# Editing a minibinder against a CopG ribbon-helix-helix protein

The site on this target, a ribbon-helix-helix CopG domain-containing protein from Alphaproteobacteria, mixes nonpolar side chains with acidic and basic ones across a largely helical surface. A binder must cover the nonpolar groups while leaving nearby charges either solvated or paired. All structures and binding outcomes here come from computation, not from measurement.

Target sequence: MSGASKVISLRATAEDITLFGQAAEGQGVTASAWMRATLREAALAEVYSKGSAFPATPGETALLRAVLVVLQMVGRDVAEDDKRRFADKAARQIEKIKAGE

Starting binder, 89 residues: SESLAAQIIRNARNGRDDEESIDRVIRANGLVVSEPFAEILEEILNAAAEGLLPDKDPKSLKHKLIRFLRKLVARLLKYARERARAAAA

A model of the two together, with the target as the first chain:
């Protein structure tokens, strides 16, 4: 779904508005931008993260890709046995997290 | 437009892994990740630090890259947990 943006409204307490503003200021964005990004990522996480599918969102995909690029650079000169041990350990931890343990 | 990987490499190479520099990368890329995803990455990077950095030279680019990534993921994990607490309140 694409298209022009639309305005939505929500009721918030004065305390909520203050907290949203403080959170946005801490990240260097407007309160509106902060709310939009936060709601988008929460909705994406809920819609795509049910079960064990990872990465679930564009942000998670971008981060995973960047991590993989860096790990390829770091591992270029690493002995094969060390790479195998790392891969085995990582795979075990990923399976434990996916299983909810 | 500089890729996230390029931003990570540049900041790590320049020793910019303080909280402000980390938050700047998070903001520039709109990084919001779930707690389970951040936990997986944290474990992967912990394993990498133990198994892929045998030379123990903290000034090497490899050490700087892994250190930057670990700090970035830890910061994202902190934010994910704060969002969960705020939602429960």

Every edit is in the binder. Each variant is built from and compared with the current lead, initially the starting design.

## Leucine 52 to proline

Changing leucine 52 to proline is predicted to impair binding. This loop residue keeps the target's Val78 and Phe86 but loses Val74, and binder Phe37 also sheds contacts. Proline's constrained backbone may distort the loop. The edit is dropped.

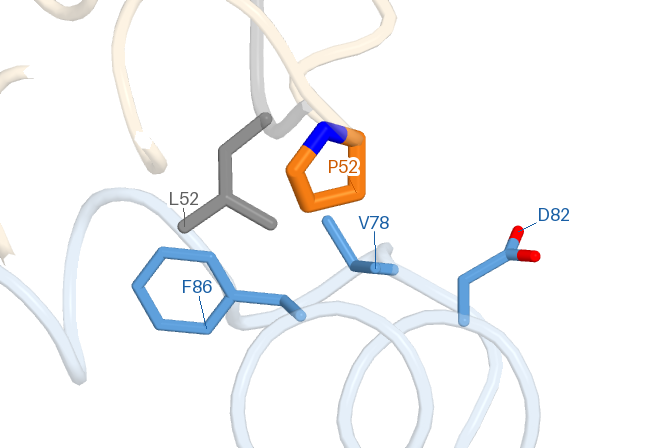
Leucine 52 to proline near target Val78, Asp82 and Phe86, with the old binder overlaid on the new pose, the old side chain gray, the new one orange and target residues blue. Here and below, any dashes link polar atoms that lie close in one sampled model; some don't hold up in repeat predictions, and the text doesn't count them.

## Proline 36 to arginine and glycine 51 to phenylalanine

With proline 36 to arginine and glycine 51 to phenylalanine, the modelled interface improves. Both lie in helix 3. Arg36 trades contact with target Phe54 for a salt bridge to Glu101. Where glycine only grazed the target, Phe51 rests against its Arg85, Phe86 and Lys89. Charge pairing and added nonpolar burial could each contribute, and neither is isolated. This variant becomes the current lead.

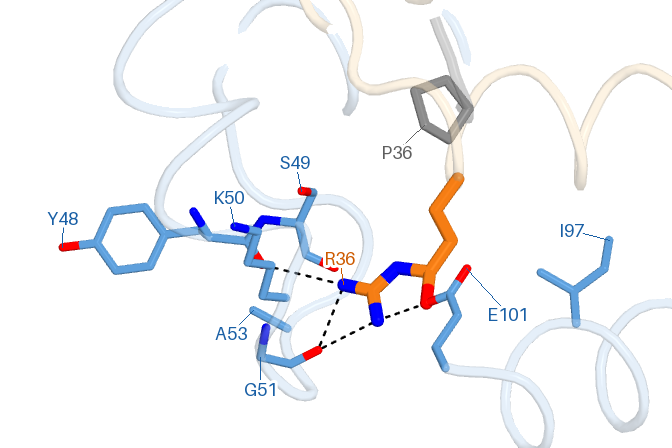
Proline 36 to arginine, with target Tyr48, Ile97 and Glu101.

## Leucine 52 to methionine

Leucine 52 to methionine leaves predicted binding about the same. The loop residue retains target Val78 and Phe86 and exchanges Lys83 for Val74, suggesting that another flexible, nonpolar side chain serves equally well. The lead keeps leucine.

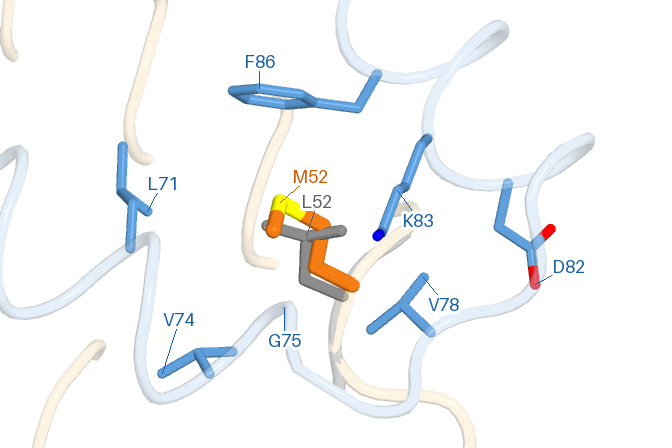
Leucine 52 to methionine among target Val74, Val78, Lys83 and Phe86.

## Phenylalanine 37 to threonine

The variant with phenylalanine 37 to threonine is level with the lead by the score. In helix 3, the ring contacts target Phe54, Pro55, Glu60 and Leu63. Threonine gives up Pro55 and Leu63 but hydrogen-bonds to Glu60, which may compensate, or the ring may simply contribute little. Phenylalanine stays.

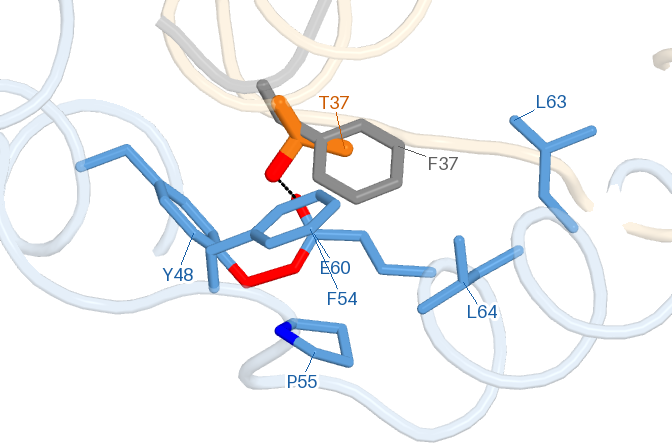
Phenylalanine 37 to threonine beside target Phe54, Pro55, Glu60 and Leu63.

## Leucine 41 to histidine and leucine 52 to isoleucine

Combining leucine 41 to histidine with leucine 52 to isoleucine gives what is expected to be a much weaker binder. Position 41, in helix 3, shifts from target Leu63 to Val67. In the loop, Ile52 reaches the same target residues as methionine did. A polar imidazole against aliphatic surface is a plausible cost, although isoleucine's branching could also matter. Neither edit is kept.

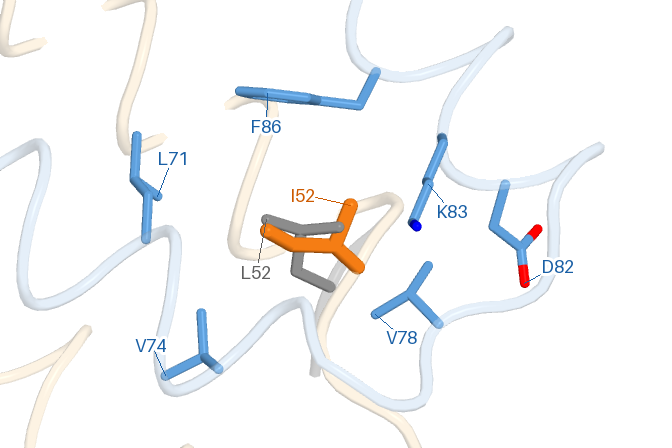
Leucine 52 to isoleucine near target Val74, Val78 and Phe86.

## Isoleucine 9 to valine and isoleucine 40 to glutamine

Isoleucine 9 to valine together with isoleucine 40 to glutamine is inferior by the score. Val9, in helix 1, still meets target Met73. Gln40, in helix 3, retains target Ile97 but loses Phe54 and Ile94, and binder Arg36 loses its salt bridge. An amide probably suits this nonpolar cluster poorly, though the edits are not separated. Both are discarded.

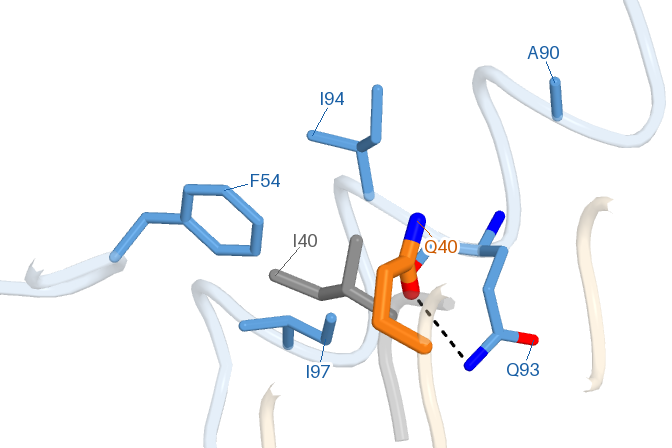
Isoleucine 40 to glutamine, with target Phe54, Ile94 and Ile97.

## Isoleucine 9 to valine and isoleucine 66 to aspartate

The modelled interface deteriorates when isoleucine 9 to valine accompanies isoleucine 66 to aspartate. Val9 holds target Met73 and adds Val70. In helix 4, Ile66 lies against target Val74, whereas aspartate makes no lasting contact. Replacing nonpolar cover with a charge seems the likelier cause, but valine is not cleared. The lead is unchanged.

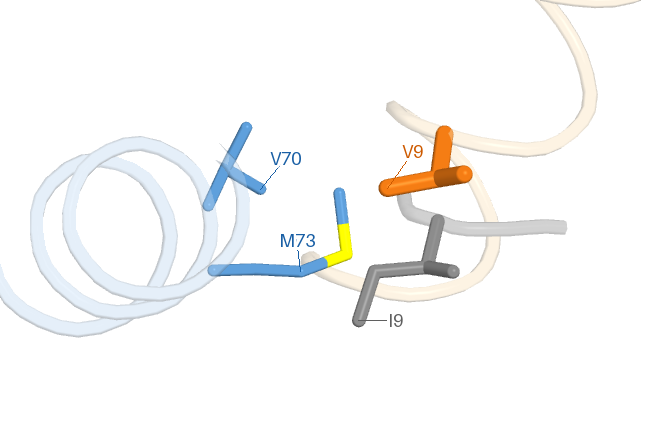
Isoleucine 9 to valine beside target Val70 and Met73.

## Glutamate 50 to proline and leucine 53 to methionine

Glutamate 50 to proline, paired with leucine 53 to methionine, is predicted to impair binding severely. Pro50 forfeits the salt bridge to target Lys89, and loop residue 53 loses its marginal contact with Val74. Neighboring binder residues Phe51 and Leu52 lose target Lys89 and Phe86, respectively. Proline lacks a backbone amide hydrogen and may disrupt the end of helix 3. The pair is set aside.

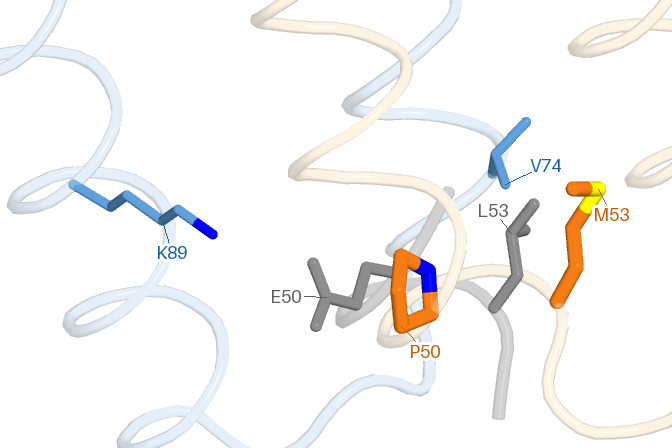
Glutamate 50 to proline and leucine 53 to methionine, with target Val74 and Lys89.

## Glutamate 43 to alanine

Glutamate 43 to alanine is expected to yield a stronger binder. The helix 3 glutamate lies against target Gln93 and Ile97 without a salt bridge. Alanine only brushes them, and binder Glu39 now meets Ile97. The gain may come from removing an unpaired charge beside nonpolar surface, or from alanine's preference for helices. This variant is the new lead.

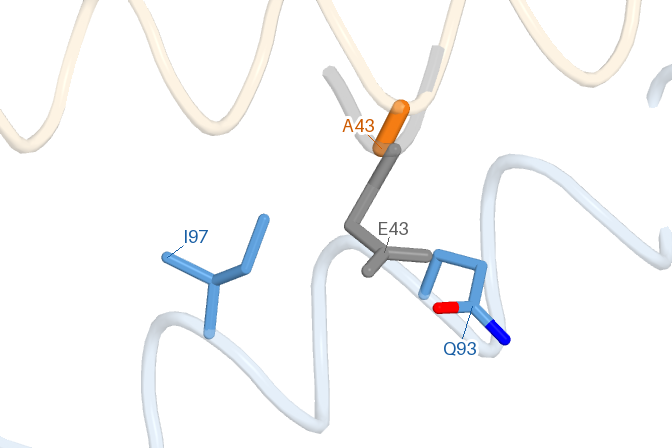
Glutamate 43 to alanine opposite target Gln93 and Ile97.

## Leucine 69 to lysine and arginine 83 to tryptophan

A variant carrying leucine 69 to lysine and arginine 83 to tryptophan is far inferior by the score. Both helix 4 positions gain contacts: Lys69 adds target Ala66 to Val67 and Val70, while Trp83 reaches Gln27 and Trp34, where arginine only skimmed Ala42. The cost of burying lysine's charge among valines may outweigh these gains, although tryptophan could share responsibility. Neither is carried forward.

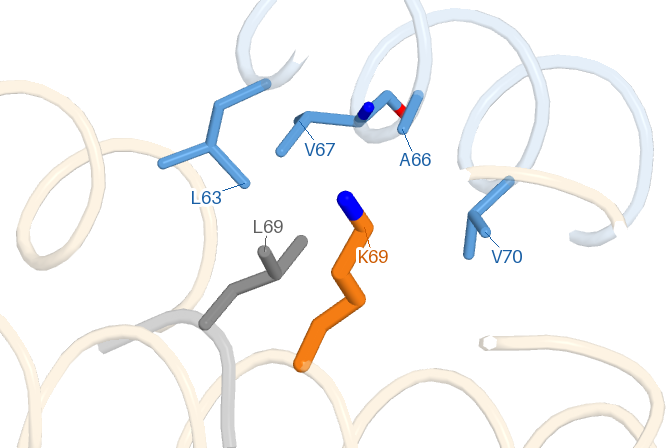
Leucine 69 to lysine against target Ala66, Val67 and Val70.

## Isoleucine 9 to tyrosine

Predicted binding is essentially unchanged by isoleucine 9 to tyrosine. Either side chain contacts target Met73 from helix 1, although binder Ala5 loses target Val69. The position appears to have room for a ring without benefiting from it. Isoleucine is retained.

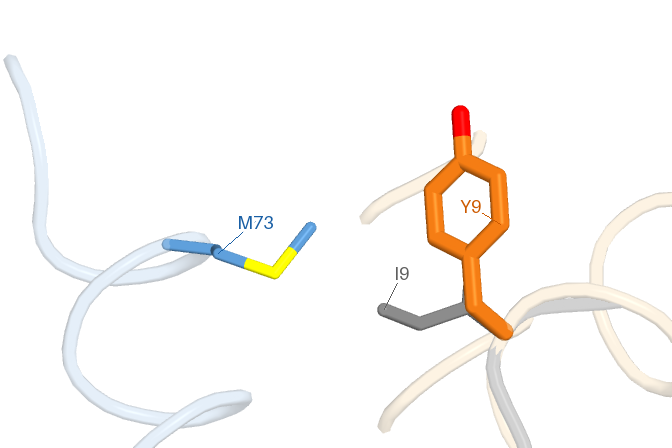
Isoleucine 9 to tyrosine beside target Met73, with the old binder overlaid on the new pose.

## Isoleucine 40 to glycine and leucine 61 to phenylalanine

Isoleucine 40 to glycine plus leucine 61 to phenylalanine is expected to make a weaker binder. Glycine largely vacates the target's Phe54, Ile94 and Ile97 cluster. Phe61, in helix 4, gains only a faint contact with target Met73, where leucine had no persistent partner. As with glutamine, lost nonpolar burial at position 40 is a reasonable but unisolated explanation. The lead stands.

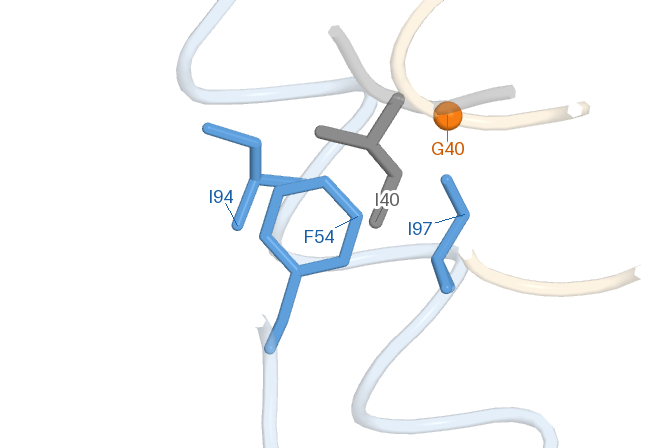
Isoleucine 40 to glycine, with target Phe54, Ile94 and Ile97.

## Valine 33 to phenylalanine and leucine 45 to arginine

With valine 33 to phenylalanine and leucine 45 to arginine, the modelled interface deteriorates sharply. In the lead, loop residue Val33 contacts target Glu60, and Leu45 in helix 3 lies just within reach of Val67. The variant cannot be placed reliably on the target, so contacts cannot explain the result. Crowding by the ring or burial of arginine is conceivable. Both edits are dropped.

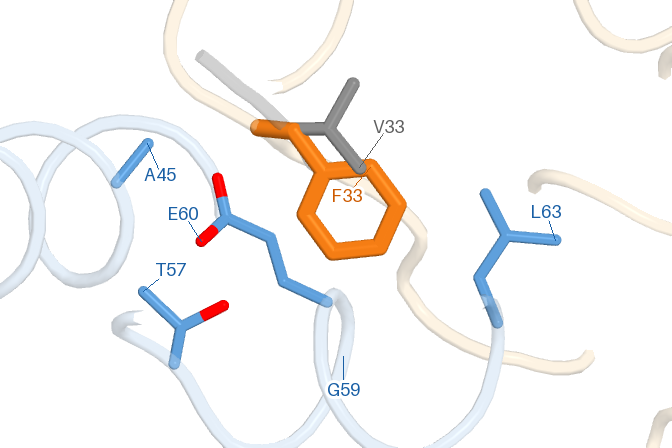
Valine 33 to phenylalanine near target Thr57, Glu60 and Leu63, with the variant overlaid on the earlier design's pose.

## Leucine 65 to glutamate and leucine 69 to arginine

Leucine 65 to glutamate with leucine 69 to arginine is predicted to impair binding. Both helix 4 positions leave target Val70, and position 69 also leaves Val67. Glu65 only grazes target Met73. Arg69 meets Met73 and Val74 and hydrogen-bonds to the Met73 backbone, but approaches the like-charged Arg76. As in the lysine variant, charge seems a poor substitute for leucine on this face. The leucines remain.

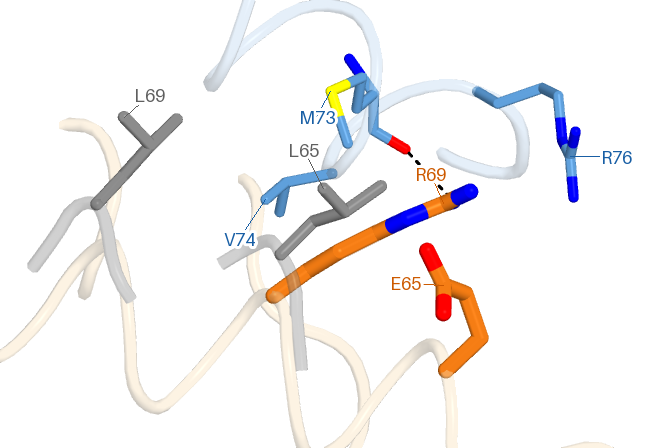
Leucine 65 to glutamate and leucine 69 to arginine near target Met73, Val74 and Arg76, with the old binder overlaid on the new pose.

## Leucine 4 to asparagine

Leucine 4 to asparagine is comparable to the lead by the score. The helix 1 contacts with target Ala62, Leu63 and Ala66 become marginal, suggesting that they contribute little. The edit is not adopted.

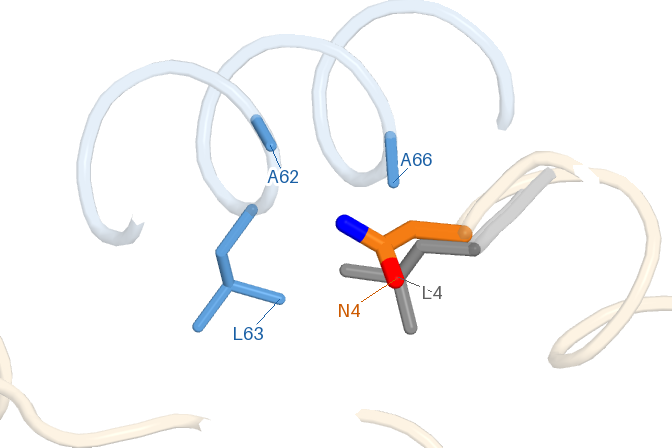
Leucine 4 to asparagine near target Ala62, Leu63 and Ala66, with the old binder overlaid on the new pose.

## Phenylalanine 37 to glycine and lysine 62 to tyrosine

The modelled interface holds roughly steady with phenylalanine 37 to glycine and lysine 62 to tyrosine. Gly37 keeps only slight contact with target Phe54 and Glu60. In helix 4, Tyr62 gives up lysine's hydrogen bonds to the backbone of target Val74 and Arg76, and lies against Met73 and Val74. The effects could offset each other, but the threonine variant also suggests that the ring at 37 is dispensable. Neither edit enters the lead.

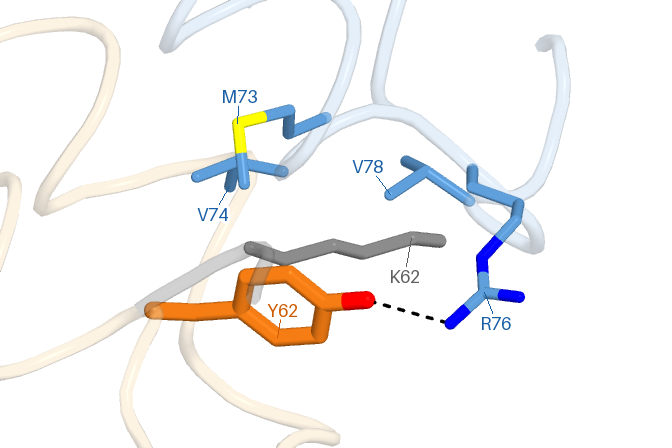
Lysine 62 to tyrosine beside target Met73, Val74 and Arg76.

## The final design

The best design overall carries proline 36 to arginine, glycine 51 to phenylalanine and glutamate 43 to alanine. It is far superior to the starting design by the score, and its interface is predicted with confidence. Phe51 keeps its contacts, but the Arg36 salt bridge is not among those of the final model.

Final sequence: SESLAAQIIRNARNGRDDEESIDRVIRANGLVVSERFAEILEAILNAAAEFLLPDKDPKSLKHKLIRFLRKLVARLLKYARERARAAAA

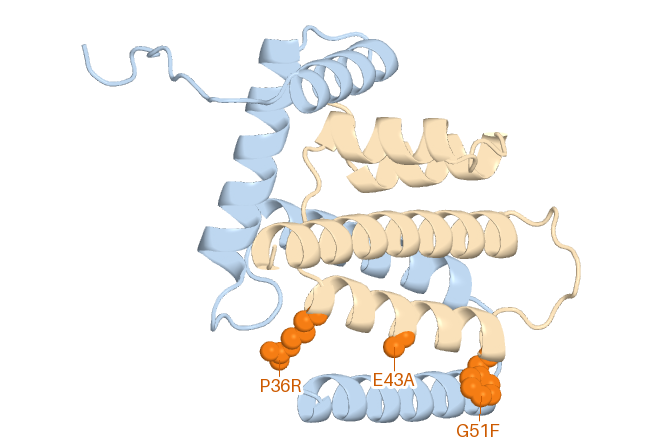
The final complex, with the target pale blue, the binder pale orange and side chains that differ from the start as orange spheres.

## What this target wants from a binder

The predictions favor nonpolar cover from binder helices 3 and 4. Ile40 covers the target's Phe54, Ile94 and Ile97, and Leu41 meets its Leu63 and Val67. Leu65, Ile66 and Leu69 face the target's Val67, Val70 and Val74. Near target Phe86 and Lys89, the favored arrangement has binder Glu50 forming a salt bridge, a phenylalanine at 51, and leucine or methionine at 52. Arginine at 36 is favored in company with Phe51, and alanine is preferred to glutamate at 43. Binder positions 4, 9 and 37 tolerate some substitution despite touching the target.

The predictions argue against polar or charged groups at binder positions 40, 41, 65, 66 and 69, glycine at 40, proline at 50 or 52, and the combination of Phe33 with Arg45. Apart from proline at 52, these cautions rest on paired edits, so the share of each position remains an inference.